# A helical minibinder at the tryptophan site of a Deinococcus acylphosphatase

A tryptophan marked this site on acylphosphatase from Deinococcus. Its indole ring lay among other aromatic side chains, with arginines nearby and a proline-containing loop to one side. Every verdict on binding here rested on predicted structures, so structures and outcomes alike were computed, not measured.

Target sequence: MKRLSCLVGGNFNGYPQFLKRYALDLKLCGYIETLQDGRLEVVAEGHEKDLERFLHWIKRGNPASQPRILDTQWSESTGLQGYHIH

Starting sequence of the 89-residue binder: GSEFNEELVKKVARKAVKKGIEEEGPEDMEDYARLAMILYDLGMDETAGLFLLEPVEDEEEKEELKDILKGRKAIELFIKTMKKVVEEN

Predicted structure:
């Protein structure tokens, strides 16, 4: 199992909730955190192929959002549980 | 009252999904259906409709369906039709 961490800028409407629901459907664990400057830290842990599907939609978002990936990091899973919006 | 052209919805859905399967594969179209249902469940009906129309090439069809796919029954029919085509391929 792997860990995916993305720093995401841009405009968001329903985007964290959209991603959380998708992450839960893919059985991923992790979190989305809004940083002080309004960017999002999007973290997920799970099977690598599912994380690649998740990353695809982090990039594309939904029609009400204009996300821009600023950074992507891959590492080993740390055993996160559940999927949370902080 | 709130009736809509069901045959138009099915026609456009089949065409868009078939093209999407040919260009990007059935897995991508499964995600479109899943994500549209997520937006629908979040109460973002108009956004869900616009999302479903994203792979539609014909601008006239896209405009015709824009208002129709603000309705939950039409969204459900579009998604159901997408899933059926994906299952058949």
């Amino acid at each position: 199992m792997k860990r995916l961490s993305c720093l995401v800028g841009g405009n968001f409407n329903g985007y964290p909730q959209f991603l959380k629901r998708y992450a839960l459907d893919l059985k991923l664990c992790g979190y989305i955190e809004t940083l002080q400057d309004g960017r999002l830290e999007v973290v997920a842990e799970g099977h690598e192929k599912d994380l690649e599907r998740f990353l695809h939609w982090i990039k594309r978002g939904n029609p009400a959002s204009q996300p821009r990936i600023l950074d992507t990091q891959w590492s080993e899973s740390t055993g996160l549980q559940g999927y949370h919006i902080h | 009252g709130s009736e809509f052209n069901e045959e138009l919805v099915k026609k456009v859905a089949r065409k868009a999904v078939k093209k999407g399967i040919e260009e990007e594969g059935p897995e991508d179209m499964e995600d479109y259906a899943r994500l549209a249902m997520i937006l629908y469940d979040l109460g973002m009906d108009e956004t869900a409709g616009l999302f479903l129309l994203e792979p539609v090439e014909d601008e006239e069809e896209k405009e015709e369906l824009k208002d129709i796919l603000k309705g939950r029954k039409a969204i459900e029919l579009f998604i159901k039709t997408m899933k059926k085509v994906v299952e058949e391929n």

The tryptophan, W57, shared a target helix with R53, H56 and R60, which led into the loop carrying N62, P63 and A64. Another target helix supplied Q17, F18, R21, Y22 and D25. The binder laid its helix 2 across both helices and brought its helix 3 against the loop. Each variant carried one replacement in the binder and was compared with the parent, the best design up to that point.

## Helix 1 and the charged rim

Against the target, the F4L variant was predicted to perform better than the starting design. Position 4 lay in the binder's helix 1, where neither phenylalanine nor leucine made a steady contact with the target. The interface contacts therefore did not explain the gain. F4L was carried forward.

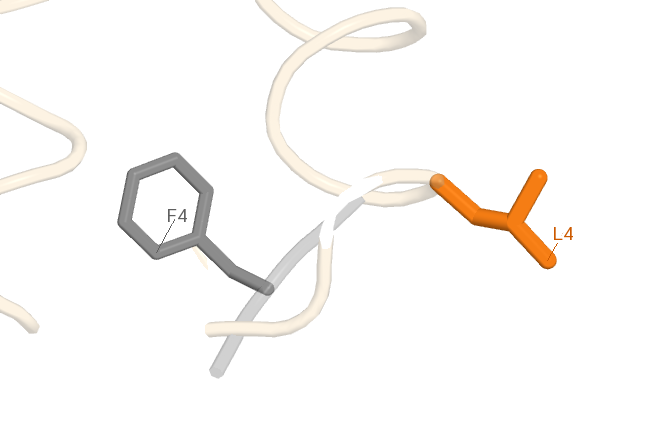
F4L, with the old binder laid onto the new pose, the old side chain gray and the new one orange; target residues, blue in close-ups, are too distant to be drawn. Here and below, any dashes link polar atoms that lie close in one sampled model; some don't hold up in repeat predictions, and the text doesn't count them.

With D28E, the binder appeared in the model to bind the target more tightly. Aspartate at this helix 2 position had only grazed the target's H56 and W57. Glutamate, one methylene longer, formed a hydrogen bond to H56 and a salt bridge with R60, suggesting that the carboxylate had needed more reach. The binder's E30 also gained a salt bridge with R53, and its D31 a hydrogen bond to W57. D28E joined F4L in the parent.

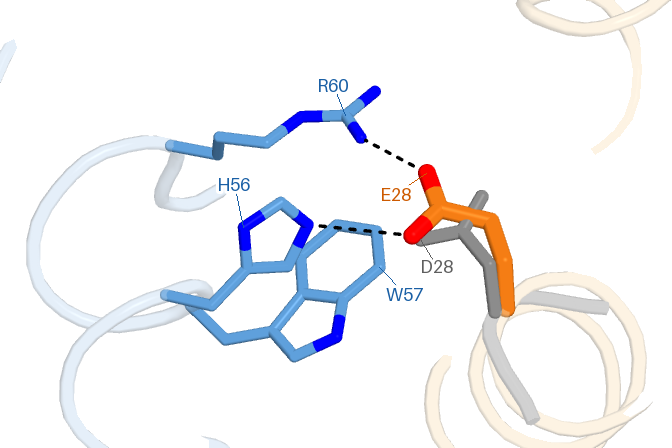
D28E beside the target's H56, W57 and R60.

## The aromatic patch and the proline loop

The L42V variant was predicted to bind the target far less avidly than the parent. Leucine, toward the end of helix 2, had rested against the target's Q17 and F18, whereas valine merely brushed R21. The shorter side chain probably could not span the gap to the phenyl ring. Farther away, the binder's E27 and E30 lost their salt bridges with R53. Leucine was retained.

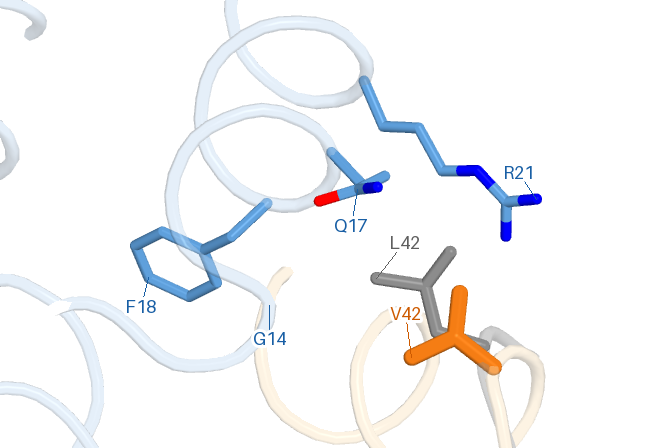
L42V with the target's G14, Q17, F18 and R21.

In the calculations, the L35F variant performed much worse than the parent. Both side chains, projecting from the middle of helix 2, lay against the target's F18, Y22 and W57. With phenylalanine, however, the binder's E28 and E30 lost their salt bridges with R60 and R53, and D31 no longer packed against Y22. The rigid ring may have been too bulky for this aromatic cluster, disturbing the neighboring contacts. The parent kept L35.

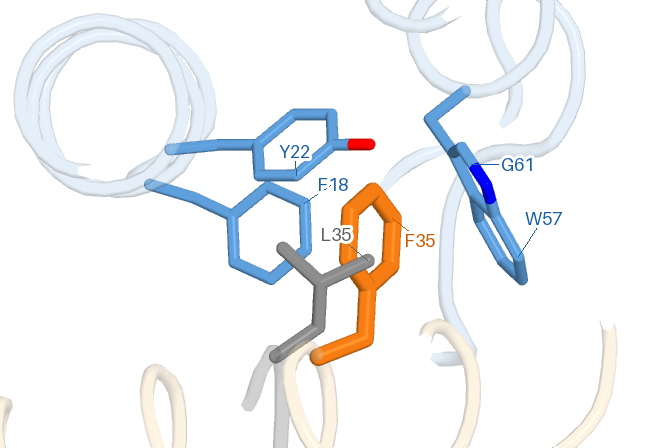
L35F among the target's F18, Y22, W57 and G61.

With T47V, the binder was expected to hold the target more tightly. Threonine in helix 3 had touched N62 and P63 of the target's loop, and valine shifted to P63 and A64. The two side chains are similar in shape, but valine has a methyl in place of the hydroxyl, which plausibly suited the nonpolar proline and alanine. The gain came although the binder's M44 lost contact with the target's G14. The parent now carried F4L/D28E/T47V.

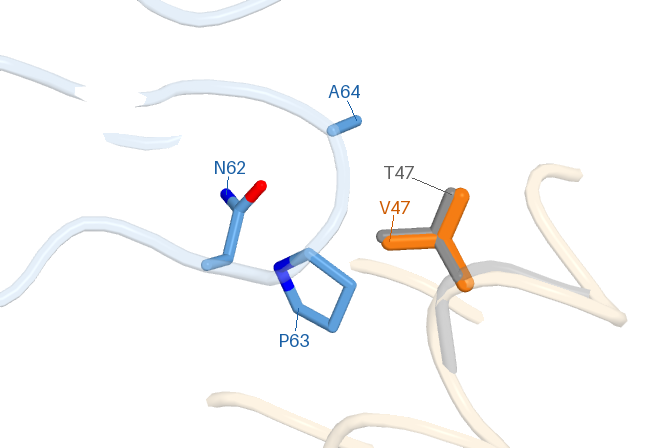
T47V against the target's N62, P63 and A64.

## The surroundings of W57 and F18

The D31R variant was likely, by prediction, to bind far less avidly than the parent. Aspartate in helix 2 had hydrogen-bonded to the target's Y22, paired with R53, and nestled against both of them and W57. Arginine kept only the contact with R53, now setting one positive charge beside another. The binder's E28 also lost its bonds to H56 and R60. Repulsion and added length probably both contributed, and the replacement was discarded.

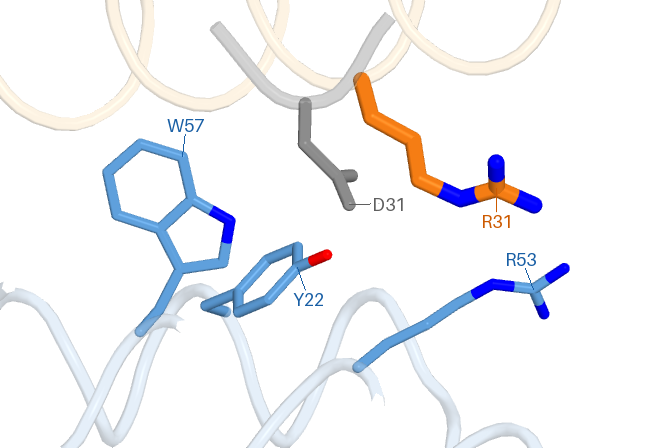
D31R with the target's Y22, R53 and W57.

Against the target, the L39F variant had a much poorer computed performance than the parent. Phenylalanine in helix 2 met the same target residues as leucine, F18 and N62. Around it, the binder's I38 came away from F18 and L42 from Q17, while E27 lost its salt bridge with R53. As at position 35, a larger ring seemed to unsettle its neighbors without finding new partners. L39 stayed.

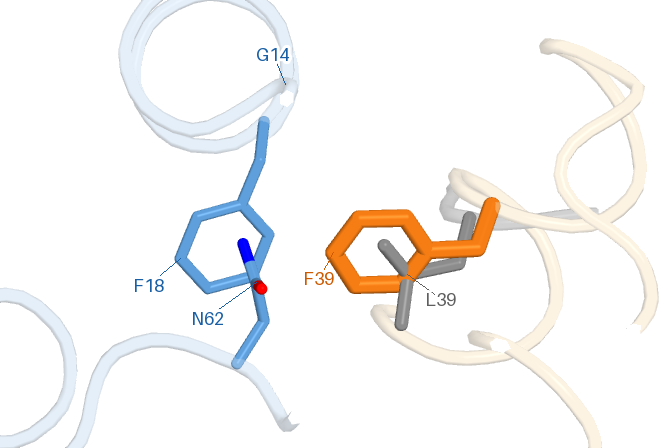
L39F near the target's G14, F18 and N62.

With F51Q, the modelled binder appeared to bind much less tightly. Phenylalanine in helix 3 had covered the target's W57, N62 and P63, and glutamine reached only W57 and P63. A flexible amide was presumably a poor substitute for a flat nonpolar ring against tryptophan and proline. New contacts elsewhere, including a salt bridge from the binder's D41 to R21, did not compensate. F51 was kept.

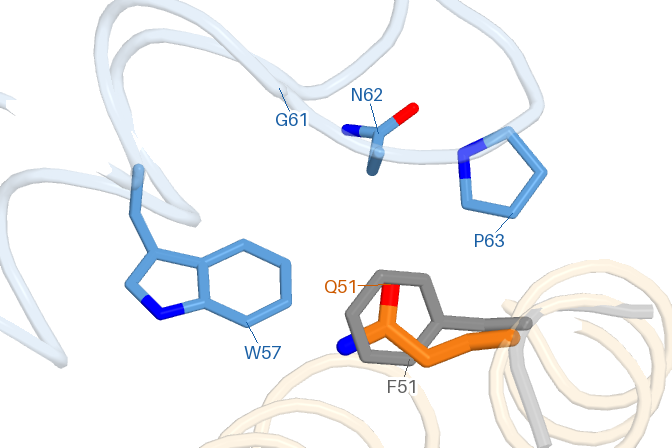
F51Q with the target's W57, G61, N62 and P63.

The Y32W variant was expected to bind far less avidly than the parent. Tyrosine in helix 2 had leaned on the target's W57 and hydrogen-bonded to R60. Tryptophan touched both residues but made no such bond, and the binder also lost the E30 salt bridge with R53 and the F51 contact with N62. The missing hydroxyl, the wider ring or both may have been responsible. Tyrosine remained.

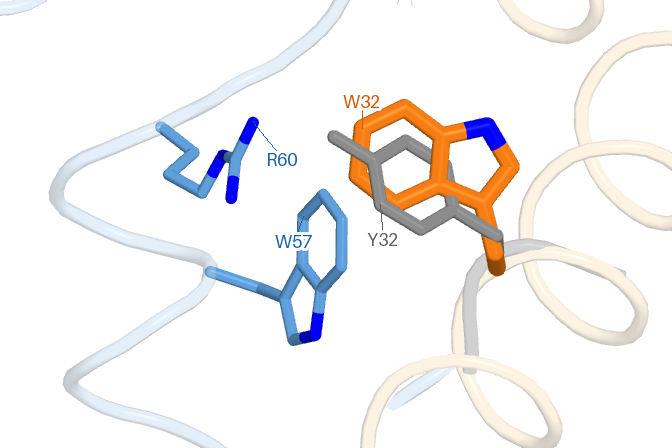
Y32W beside the target's W57 and R60.

The F51R variant was computed to perform far worse than the parent. Like glutamine at this helix 3 position, arginine kept the target's W57 and P63 but gave up N62. It added a hydrogen bond to the backbone of G61, yet brought its positive charge close to R60, and the binder's E30 lost its pairing with R53. Together, the two replacements suggested that this spot favored a nonpolar ring over a polar chain. The parent was unchanged.

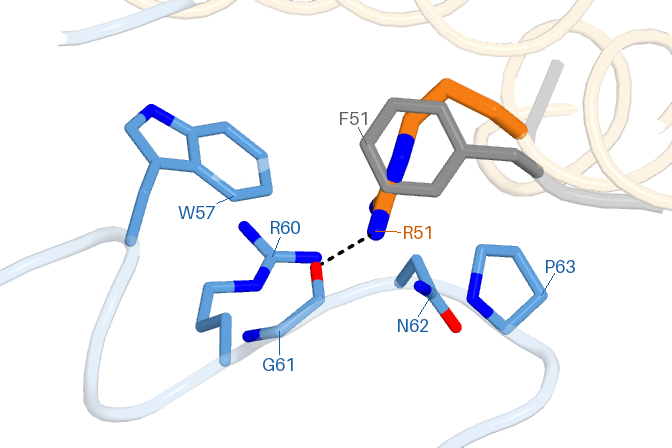
F51R with the target's W57, R60, G61, N62 and P63.

## The flanking arginines and Y22

With E27S, the binder appeared in the prediction to bind less tightly. Glutamate, early in helix 2, had lain along the target's R53 and formed a salt bridge with it. Serine, short and neutral, hardly reached that residue. The penalty was clear but not large, perhaps because the binder's E30 and D31 still paired with the same arginine. E27 was retained.

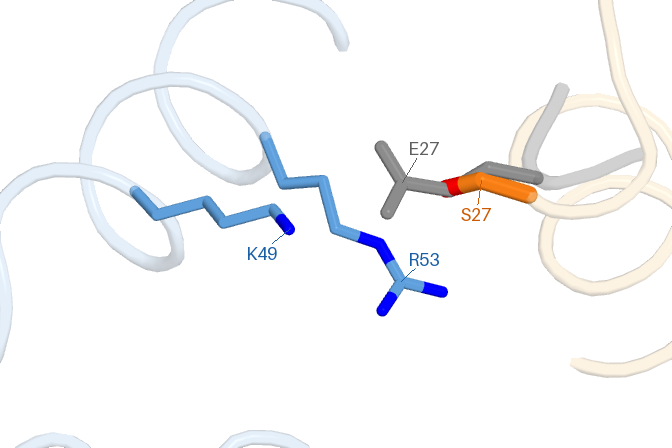
E27S near the target's K49 and R53.

The I38L variant was predicted to bind much less avidly than the parent. Isoleucine in helix 2 had fitted against the target's F18, R21 and Y22, and leucine lost Y22. The binder's L42 also slipped off F18, F51 traded N62 for F18, and E30 lost its bridge to R53. Because the two side chains are isomers, the difference probably lay in where they branch. I38 stayed in place.

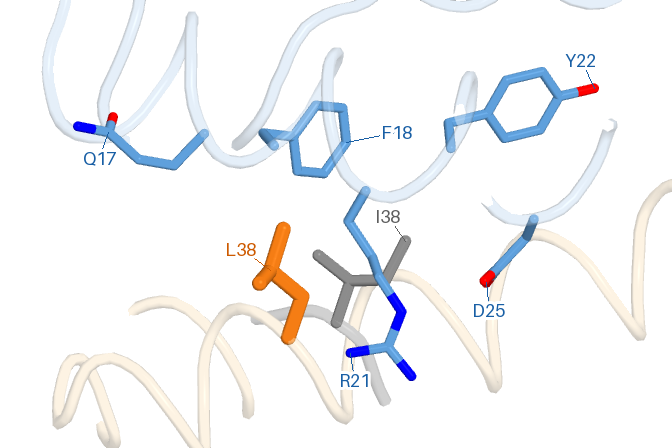
I38L with the target's Q17, F18, R21, Y22 and D25.

Against the target, the modelled E54S variant fared far worse than the parent. This helix 3 glutamate had paired with the target's R60 in the starting design, but in the parent it only skimmed R60 and P63. Serine made no steady contact, and the binder's E30 lost its salt bridge with R53. These changes hardly explained so large a drop, though negative charge near the basic rim may have mattered. E54 was kept.

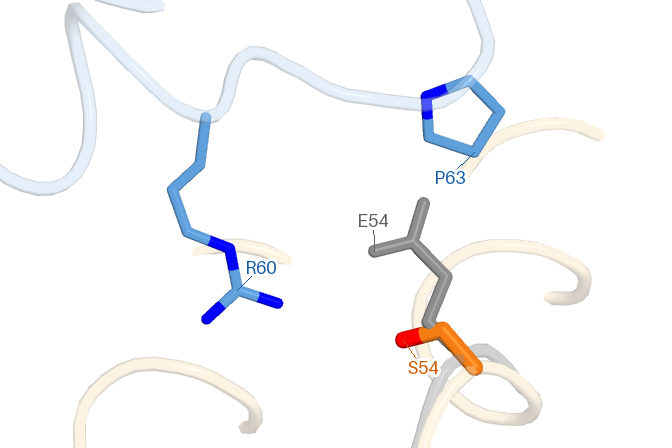
E54S near the target's R60 and P63.

With D31Y, the binder was computed to bind much less tightly. Tyrosine lay against the target's Y22 and R53 and hydrogen-bonded to R53, but it lacked the aspartate's salt bridge, its hydrogen bond to Y22 and its contact with W57. The binder's E28 and E30 lost their salt bridges too, and R34 left Y22. A large neutral ring evidently could not stand in for a compact carboxylate, and it was not adopted.

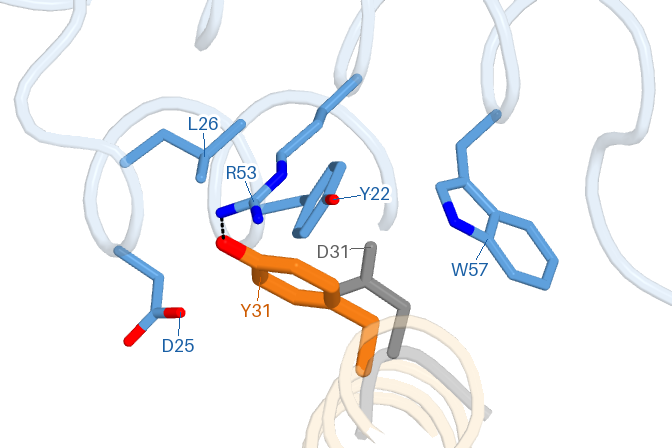
D31Y among the target's Y22, D25, L26, R53 and W57.

The E30Y variant was likely, on the model's evidence, to bind far less avidly than the parent. Glutamate in helix 2 had formed a salt bridge with the target's R53, whereas tyrosine found no steady partner. One turn along, the binder's R34 also lost its packing and salt bridge with the target's D25. Removing the acid may thus have loosened a wider network of charges. The parent kept E30.

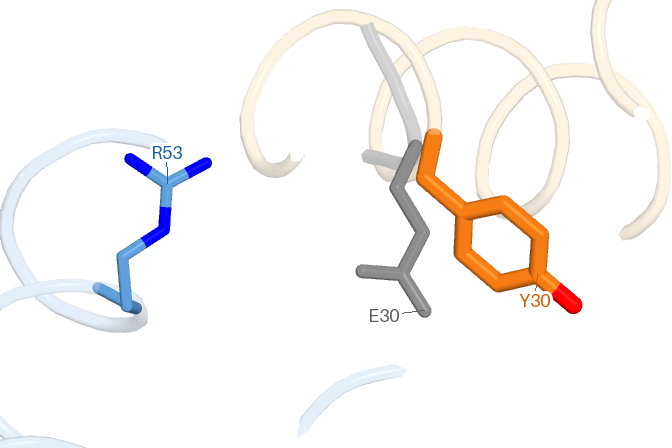
E30Y beside the target's R53.

The D31E variant was predicted to perform much worse than the parent. Glutamate preserved the hydrogen bond to the target's Y22 and the salt bridge with R53, but no longer packed against R53 or W57. The binder's E27 and E30 both lost their bridges to R53. Charge alone was therefore not enough. Arginine, tyrosine and glutamate had all lost W57, which suggested that the space suited a side chain as short as aspartate. D31 remained.

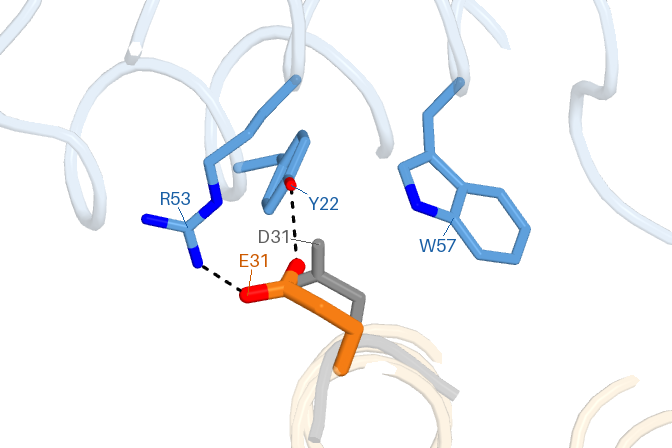
D31E with the target's Y22, R53 and W57.

With E28Q, the binder was expected to bind far less tightly. Glutamine kept the hydrogen bond to the target's H56 but could not form the salt bridge with R60, and a new bridge from the binder's D41 to R21 did not offset the loss. Since glutamine nearly matches glutamate in size, the result pointed to charge, just as the comparison with aspartate had pointed to reach. E28 was retained.

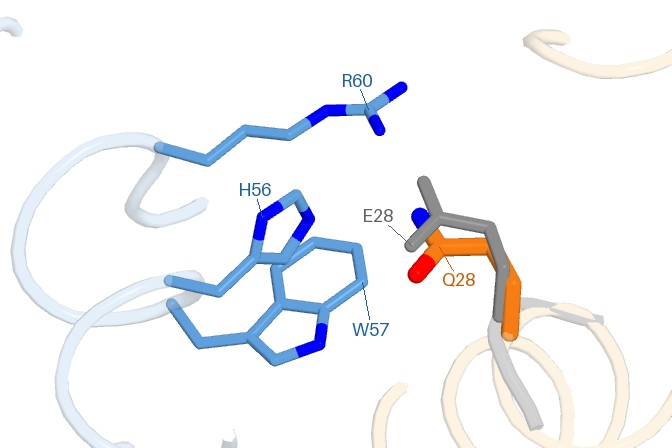
E28Q beside the target's H56, W57 and R60.

## The interface as a whole

The best design was F4L/D28E/T47V. It was predicted to bind far better than the starting design, and its interface was modelled with confidence.

Final sequence: GSELNEELVKKVARKAVKKGIEEEGPEEMEDYARLAMILYDLGMDEVAGLFLLEPVEDEEEKEELKDILKGRKAIELFIKTMKKVVEEN

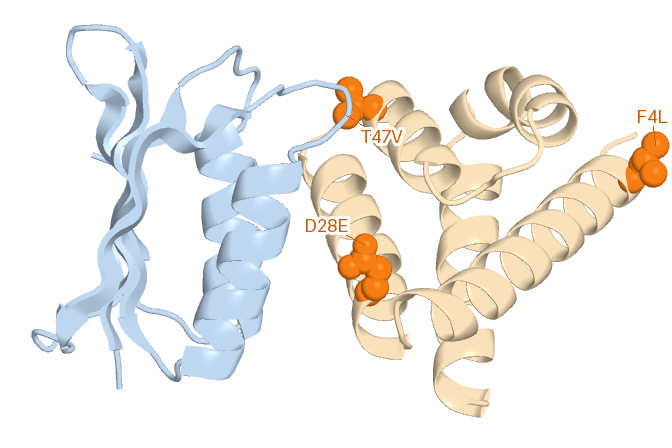
The whole final complex, with the target pale blue, the binder pale orange and the side chains that differ from the start as orange spheres.

Against the target's F18, Y22 and W57, the predictions favored closely fitted aliphatic side chains: leucine at binder positions 35, 39 and 42, and isoleucine at 38. They favored tyrosine at 32, against W57 and hydrogen-bonded to R60, and phenylalanine at 51, across W57 and P63. Nonpolar valine at 47 suited the proline loop. Leucine at 4 was preferred for reasons the contacts did not reveal.

Along the basic rim, the predictions favored acids of particular lengths: glutamate at binder position 28 to reach H56 and R60, glutamates at 27 and 30 beside R53, and the shorter aspartate at 31 among Y22, R53 and W57. Glutamate was also preferred to serine at 54, despite its marginal contact. They disfavored neutralizing these acids, placing positive charge beside R53 or R60, putting polar chains at 51, and enlarging, shortening or rebranching the side chains fitted to the aromatic patch.